An arginine on one of the target's helices marks this site, offering both a charged tip for salt bridges and a long stem for nonpolar packing. The target is a sigma-70 family RNA polymerase sigma factor from Cyanobacteriota, and its partner is an 87-residue minibinder. All structures and outcomes here come from computation rather than measurement.

Target sequence: MDDLDQRLTALITQIRQHPPKSRQWRFAMNGLIREIQQLPKLARSSHPDYSQALSLTFEWISKNIFQFQPYSDSVAESLVKWVNGYLRWRIQDLYSPDKNAPLSLDAPIASDFGEITLLDKLPNFTLSGLDGLIENSQRKTTQRIGRKLERYIEQDPEGNLKNSYPSSSPECNCQFLSQRFVLKEPPDKFADIQRELSIPYTTVNSHWKRKCEPILQKVAKDLGYKQEQSL

Starting binder: SDEELEKLVIKKTDEYIEKYQIDKLNNVIDLANIIQEMEEGVENEDEFLFRALVRLYKKSDNKSLILMMARIFLSEEEVKEMLELAK

Predicted structure:
């Protein structure tokens, strides 16, 4: 009971904290869908193609989980009711084999929101490297460190940010990404960068996480940010 | 390196197609679990996932399931790229 609700909450939290389709998002999404399959109240059918209805439902979940809000103290009960609201229509479709794309009111067109769907509405997880650093500091210290970090990003005095880019897109360098994710208000999302530069989301995410964030974390540390006691 | 990644992709996908009988799977999450097992220890997991799905799509008769997994876990541009590469 509490263990299941805790696991589901942790998985949903991880999904919301990470860029869609990122490695961490994929692990959490896979875990969530696995837990959903095991929920006793999940709608079932003896139809031999039930697994197709289930797979369509998993795709729908992956696109719509950000709209899920628990209806009660039980996350599991809320989640299974939310999933069943879509899954029951997909089961019904198995018994009606024509071309009716089900225009269900509970699925208001996961039309990708144009290109990338609901992802355009997400604040990318926390830009937690910088925001977390600032929030863990005193207010005055945070302001001073933030201004110095801003100048470092704008000036790139060592070329470390501009010269760090994926080979497929020199425009997707750490300076550009830092300006969009850290300095811009409101911050851009990974999907905005994907669309603007016409490169894969995973390229943007991998480059940011594996190259750019470590550079900024080191710079913030050199500027006087102290990180301890934080997990 | 890129060459080491490609060799690993080929080795693991060929091994796992037979080991888990991917052509006979009917649940996308079972496929996702298998691919997560393939990814263990791989440093460039995002690129590994993409290349593995491309190769699985090319070699497996279970293309609809592999495409469904790709739609869940890859971007739409990556899915388009996978389909182009698999022609």
């Amino acid at each position: 009971m509490d263990d299941l609700d805790q696991r589901l909450t942790a998985l949903i939290t991880q999904i919301r904290q990470h860029p869609p389709k990122s490695r961490q998002w994929r692990f959490a999404m896979n875990g969530l869908i696995r837990e959903i399959q095991q929920l006793p109240k999940l709608a079932r059918s003896s139809h031999p193609d039930y697994s197709q209805a289930l797979s369509l439902t998993f795709e729908w979940i992956s696109k719509n989980i950000f709209q899920f809000q628990p209806y009660s103290d039980s996350v599991a009960e809320s989640l299974v009711k939310w999933v069943n609201g879509y899954l029951r229509w997909r089961i019904q479709d198995l018994y009606s084999p024509d071309k009716n794309a089900p225009l269900s009111l509970d699925a208001p067109i996961a039309s990708d929101f144009g290109e990338i769907t609901l992802l355009d509405k997400l604040p990318n997880f926390t830009l937690s490297g910088l925001d977390g650093l600032i929030e863990n500091s005193q207010r005055k210290t945070t302001q001073r460190i933030g201004r110095k970090l801003e100048r470092y990003i704008e000036q790139d005095p060592e070329g470390n940010l501009k010269n760090s880019y994926p080979s497929s897109s020199p425009e997707c360098n750490c300076q550009f990404l830092s300006q969009r994710f850290v300095l811009k208000e409101p911050p851009d999302k990974f999907a905005d960068i994907q669309r603007e530069l016409s490169i894969p989301y995973t390229t943007v995410n991998s480059h940011w996480k594996r190259k750019c964030e470590p550079i900024l974390q080191k710079v913030a540390k050199d500027l006087g940010y102290k990180q301890e006691q934080s997990l | 390196s890129d060459e080491e990644l490609e060799k690993l992709v080929i080795k693991k996908t060929d091994e796992y197609i037979e080991k888990y009988q991917i052509d006979k799977l009917n649940n996308v999450i079972d496929l996702a679990n298998i691919i997560q097992e393939m990814e263990e220890g791989v440093e460039n997991e995002d690129e590994f996932l993409f290349r593995a799905l491309v190769r699985l799509y090319k070699k497996s008769d279970n293309k609809s399931l592999i495409l469904m997994m790709a739609r869940i876990f890859l971007s739409e541009e990556e899915v388009k790229e996978m389909l182009e590469l698999a022609k």

In the starting model, this arginine, Arg26, pairs with binder Asp46 and lies against binder Leu49 and Phe73. Binder Ile29 rests on target Ile33, Arg34 and Phe58, while binder Ile72 meets target Phe58 and Glu59. Every change is made to the binder, and each variant is built on and compared with the best design so far.

## Variant 1

Glu45Gln + Leu49His + Arg71Met keeps predicted affinity about the same. Gln45 replaces a salt bridge to target Arg23 with a hydrogen bond, and His49 still lies against target Arg26. Met71 stays on target Glu59 but loses a backbone hydrogen bond to target Lys21. As the binder shifts, its Met68 reaches target Leu56 and its Gln36 stops packing against target Asn30. These exchanges may roughly cancel, and the starting design is retained.

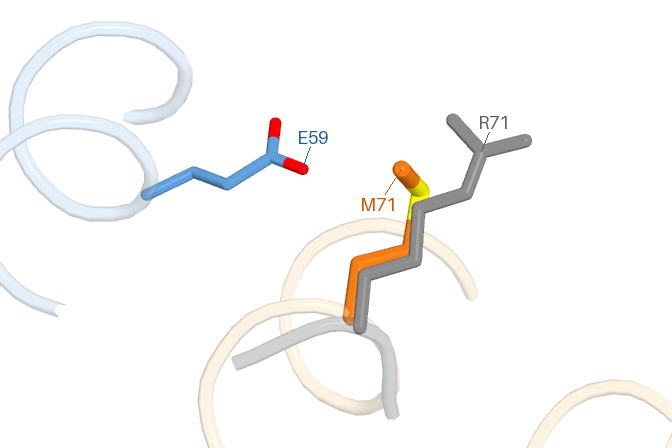
Arg71Met near target Glu59, with the old side chain gray, the new one orange and the target blue. Dashes in these pictures mark polar contacts in a single prediction; a bond that most other predictions lack is treated as absent in the text.

## Variant 2

All told, the Asn44Glu + Leu49Lys + Glu78Asp variant is predicted to bind far more weakly, and is discarded. No reliable arrangement of the complex emerges. Of the replaced residues, only Leu49 has a steady partner, target Arg26, so a lysine there may introduce charge repulsion.

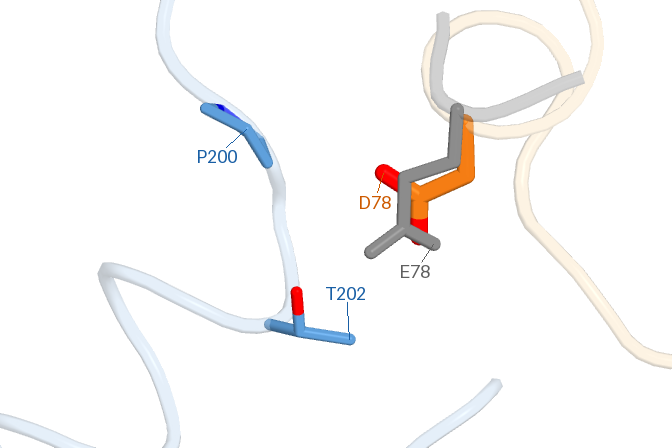
Glu78Asp, overlaid on the earlier pose, with target Pro200 and Thr202.

## Variant 3

Asn33Trp + Glu45Ala + Leu49Glu greatly weakens modelled binding and is not kept. The binder's placement becomes uncertain. Bulky tryptophan may disrupt the hydrogen bonds from Asn33 to target Asn30 and Arg34, and alanine cannot keep the salt bridge to target Arg23. Any attraction between Glu49 and target Arg26 appears insufficient to compensate.

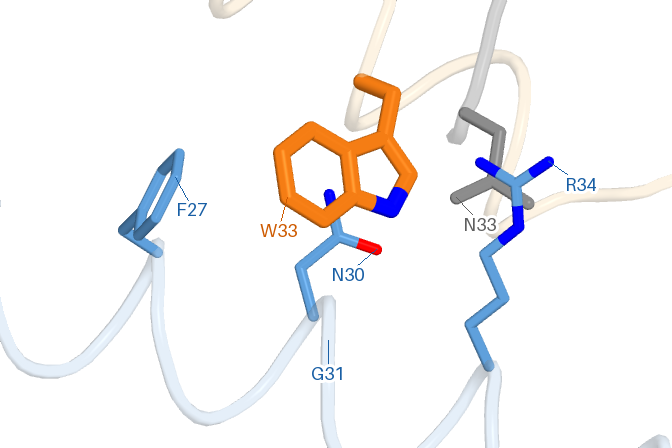
Asn33Trp with target Phe27, Asn30, Gly31 and Arg34.

## Variant 4

The effect of Asn26Gly + Gln36Gly + Ile72Lys is a large fall in predicted affinity, so the starting design stands. Without a dependable model of the complex, the causes are conjectural. Lys72 would put a charge where isoleucine covers target Phe58, Gly36 has no side chain to offer target Asn30, and both glycines may loosen the binder's second helix.

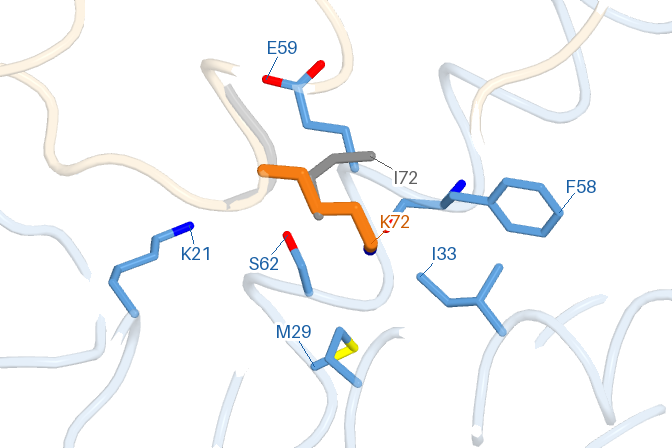
Ile72Lys, overlaid on the earlier pose, with target Lys21, Met29, Ile33, Phe58, Glu59 and Ser62.

## Variant 5

The Leu74Phe variant is expected to bind far more weakly, and is set aside. Leu74, in a loop, only grazes target Lys21, yet its replacement leaves the binder without a convincing position. That marginal contact does not explain so large a loss.

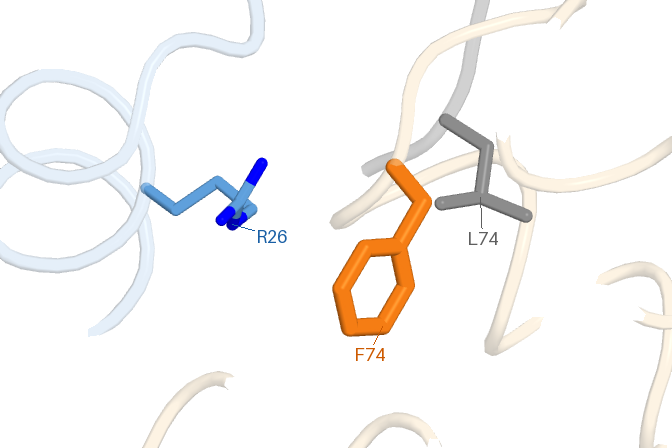
Leu74Phe with target Arg26.

## Variant 6

Ile29Met + Asp46Pro + Leu74Asn sharply weakens predicted binding and is rejected. The complex is poorly defined. Proline cannot preserve the salt bridge from Asp46 to target Arg26, and flexible methionine may fit target Ile33 and Phe58 less snugly than branched isoleucine, although neither effect is isolated.

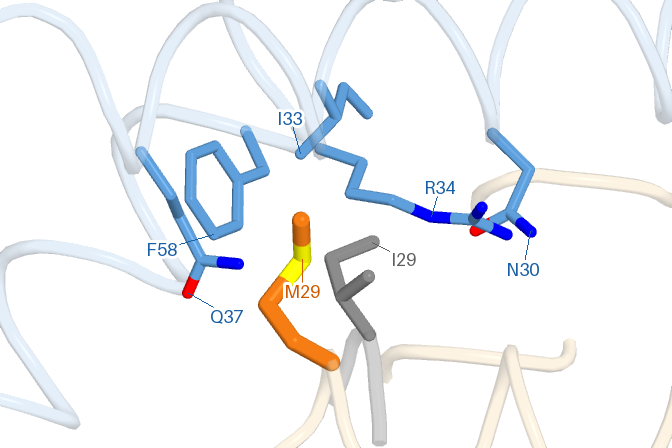
Ile29Met, overlaid on the earlier pose, with target Asn30, Ile33, Arg34, Gln37 and Phe58.

## Variant 7

The effect of Gln36Leu + Arg71Lys + Phe73Trp is a large rise in predicted affinity, making this the best design so far. Whereas Gln36 hydrogen-bonds to target Asn30, Leu36 nestles against target Arg23, Arg26 and Phe27, with a backbone hydrogen bond to Arg23. Leucine plausibly suits this surface of arginine stems and an aromatic ring. Trp73 presents a larger ring to target Arg26, and Lys71 stays against target Glu59 while its backbone hydrogen bond moves from target Lys21 to Lys63.

The binder also shifts. Its Ala32 meets target Asn30, and its Ile72 and Leu74 gain backbone hydrogen bonds to target Ser62 and Lys63, respectively. Binder Asn26, Val28 and Ile29 give up their respective contacts with target Ser51, Ser55 and Phe58. The gain belongs to the three changes together, and all are carried forward.

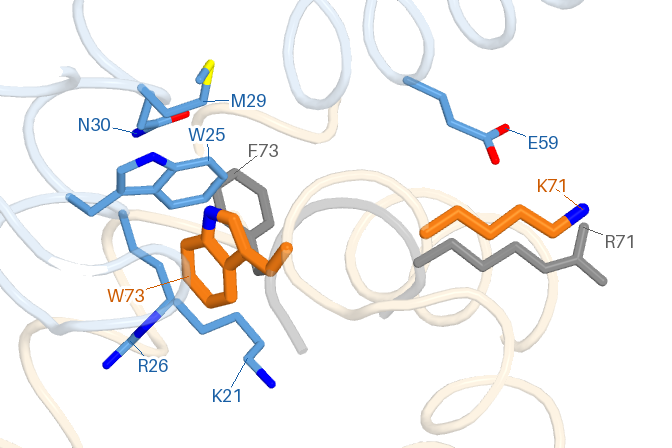
Arg71Lys + Phe73Trp with target Lys21, Trp25, Arg26, Met29, Asn30 and Glu59.

## Variant 8

Overall, the Glu39Lys + Glu40Lys + Glu78Gly variant is computed to bind far more weakly, and is dropped. It has no trustworthy docked position. In the best design so far, Glu39 forms a salt bridge with target Arg26, Glu78 forms one with target Lys21, and Glu40 brushes target Arg23. Removing these acids and adding lysines probably turns attraction into repulsion.

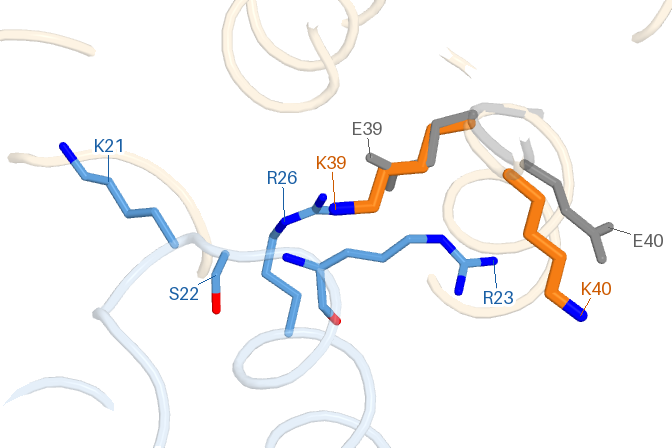
Glu39Lys + Glu40Lys, overlaid on the earlier pose, with target Lys21, Ser22, Arg23 and Arg26.

## Variant 9

Leu36Pro + Lys71Glu + Trp73Ser severely weakens modelled binding and is not adopted. The new contacts are uncertain, but each change has a plausible cost. Proline may distort the binder's second helix, Glu71 may repel target Glu59, and serine lacks the ring that covers target Arg26.

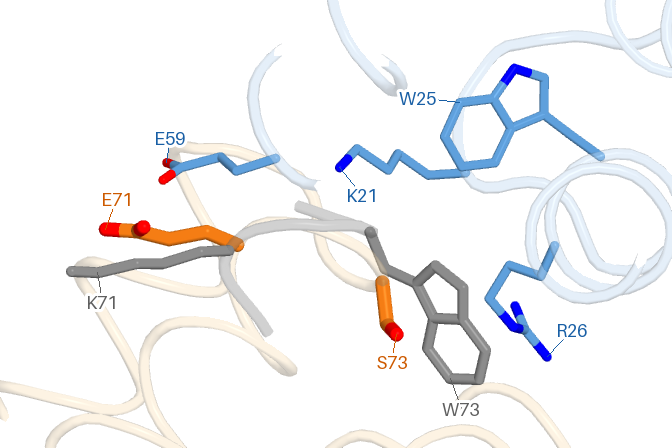
Lys71Glu + Trp73Ser with target Lys21, Trp25, Arg26 and Glu59.

## Variant 10

With Leu36Gln + Glu39Phe + Trp73Phe, predicted affinity falls steeply, and the variant is discarded. The binder cannot be placed reliably. Positions 36 and 73 revert to their starting residues while position 39 loses its charge. All three face target Arg26, suggesting a poorer fit around that residue.

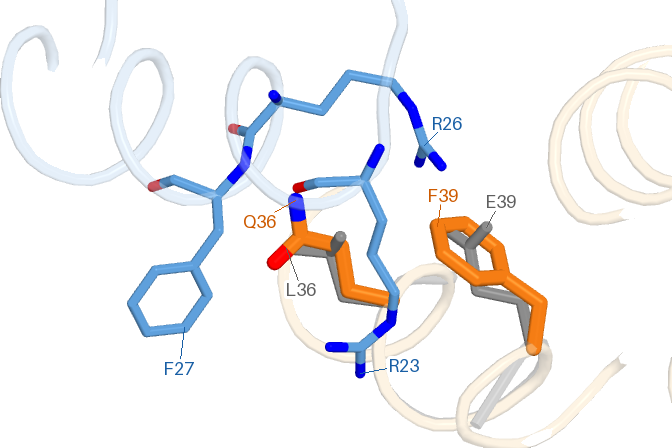
Leu36Gln + Glu39Phe, overlaid on the earlier pose, with target Arg23, Arg26 and Phe27.

## Variant 11

All told, the Glu37Arg + Glu39Asp + Glu78Asp variant is predicted to bind far more weakly, and is rejected. No clear binding mode emerges. The shorter aspartates may fail to reach target Arg26 and Lys21. Alternatively, although Glu37 has no steady partner, an arginine there may be unwelcome near this basic surface.

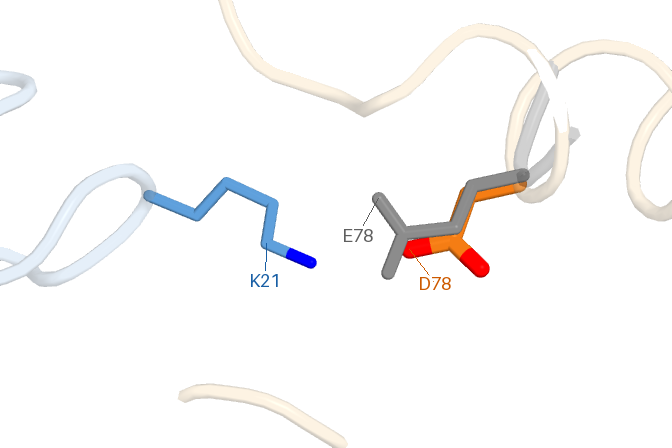
Glu78Asp, overlaid on the earlier pose, with target Lys21.

## Variant 12

Glu37Ile + Glu39Arg + Leu49Met greatly weakens computed binding and is left behind. The geometry is again unresolved. Arg39 would confront target Arg26 with a like charge in place of a salt bridge, and Met49 may disturb packing against the same residue. A cost from Ile37 cannot be excluded.

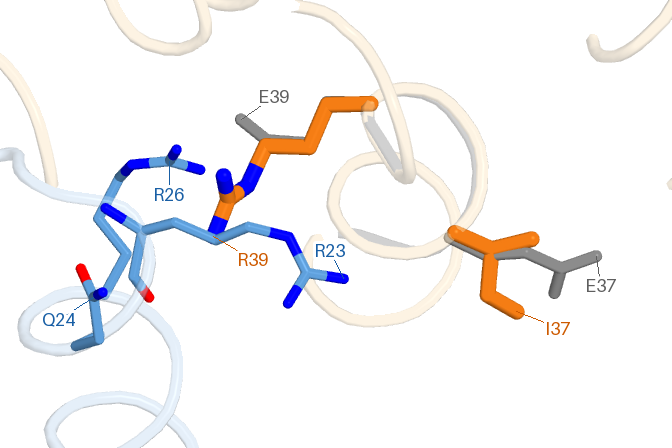
Glu37Ile + Glu39Arg, overlaid on the earlier pose, with target Arg23, Gln24 and Arg26.

## Variant 13

Asn33Asp + Glu39Leu + Glu47Asp lowers predicted affinity by a wide margin and is not kept. The binder finds no well-supported position. Leucine cannot maintain the salt bridge from Glu39 to target Arg26, and Asp33 may alter hydrogen bonding with target Asn30. Glu47 has no steady contact to lose.

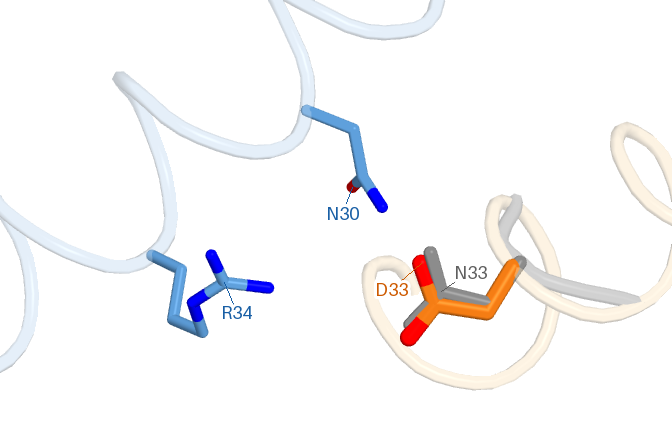
Asn33Asp, overlaid on the earlier pose, with target Asn30 and Arg34.

## Variant 14

The Glu47Asp variant is predicted to bind more strongly, and becomes the best design so far. Neither acid at this loop position touches the target consistently, so the contacts do not explain the gain. The result suggests that the loss in variant 13 involves its other changes.

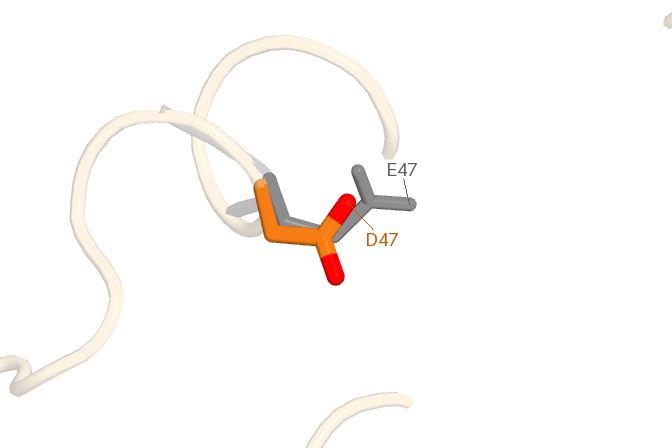
Glu47Asp, with the old binder overlaid on the new pose and no target residue near enough to draw.

## Variant 15

Asn33Asp + Leu74Phe + Glu81Ile sharply weakens predicted binding and is set aside. Asp33 keeps the hydrogen bond to target Asn30 and adds a salt bridge to target Arg34. Phe74 retains the backbone hydrogen bond to target Lys63 and leans on target Lys21, while position 81 remains without a partner. The binder shifts, and its Ala32 leaves target Asn30. These mostly favorable-looking contacts account poorly for the loss.

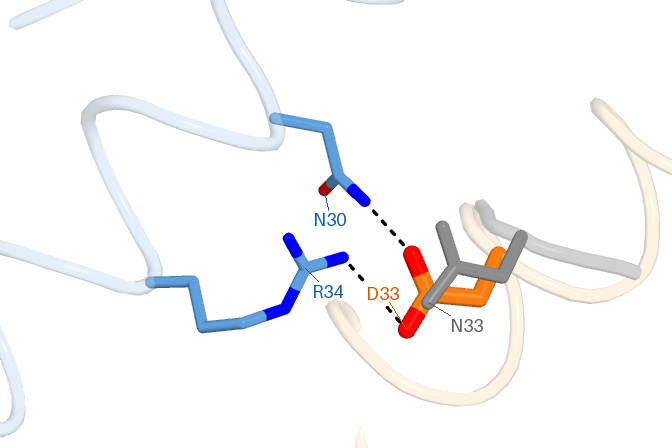
Asn33Asp with target Asn30 and Arg34.

## Variant 16

Tyr20His + Leu74Phe + Lys80Glu raises predicted affinity and is carried forward. Positions 20 and 80 have no steady target contact before or after. Phe74 exchanges the backbone hydrogen bond to target Lys63 for packing against target Arg26. In the shifted complex, binder Leu25 takes over from Val28 on target Phe58, and binder Asn26 engages target Arg34 and Gln37. Binder Ile29 leaves target Arg34 and loses a backbone hydrogen bond to target Asn30. Because Leu74Phe fares badly alone in variant 5 and in combination in variant 15, any benefit from it probably depends on the surrounding sequence and pose.

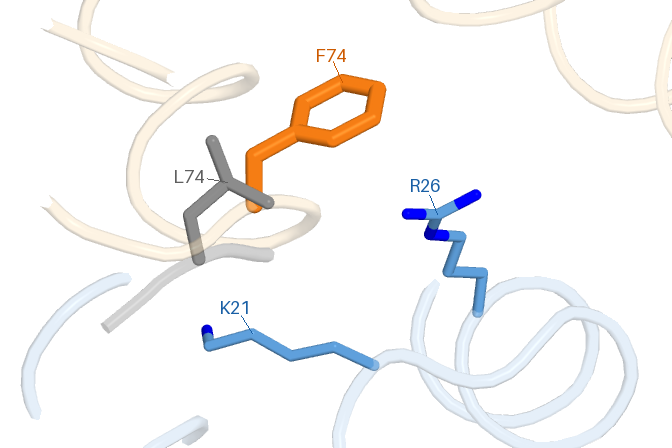
Leu74Phe with target Lys21 and Arg26.

## What the predictions favor

The best design overall is variant 16, which carries Tyr20His + Gln36Leu + Glu47Asp + Arg71Lys + Phe73Trp + Leu74Phe + Lys80Glu and is predicted to bind far more strongly than the start.

Final binder: SDEELEKLVIKKTDEYIEKHQIDKLNNVIDLANIILEMEEGVENEDDFLFRALVRLYKKSDNKSLILMMAKIWFSEEEVEEMLELAK

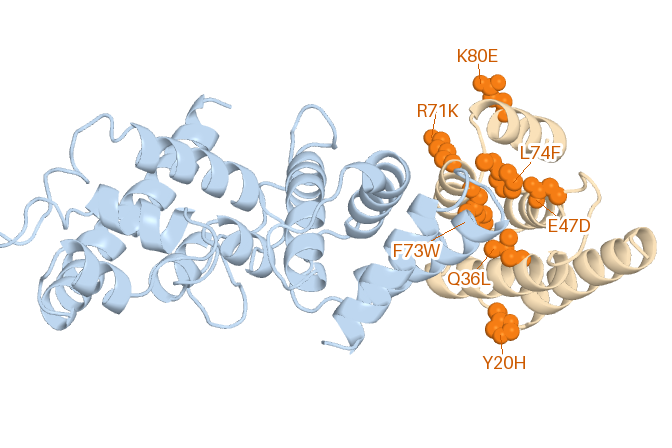
The final complex, with the target pale blue, the binder pale orange and side chains that differ from the start as orange spheres.

The predictions favor surrounding target Arg26 with nonpolar side chains and a nearby acid. Binder Leu36, Leu49, Trp73 and Phe74 supply the packing, and Asp47 supplies a salt bridge in the final model. Binder Leu25, Ile29 and Ile72 provide aliphatic cover for the patch around target Ile33 and Phe58, with binder Met68 and Lys71 resting on target Ser55 and Glu59. Polar groups complete the interface: binder Asn33 and Trp73 hydrogen-bond to target Asn30, binder Asn26 does so to target Gln37, and binder Asp30 pairs with target Arg34.

The cautions rest mainly on combined changes. The models disfavor positive charge facing target Arg23 and Arg26, charged residues at binder positions 49 and 72, and glycine or proline in the second helix. They favor keeping binder Asn33, Glu39 and Glu78, since every variant that replaces one fares far worse, even though these glutamates have no steady contact in the final model.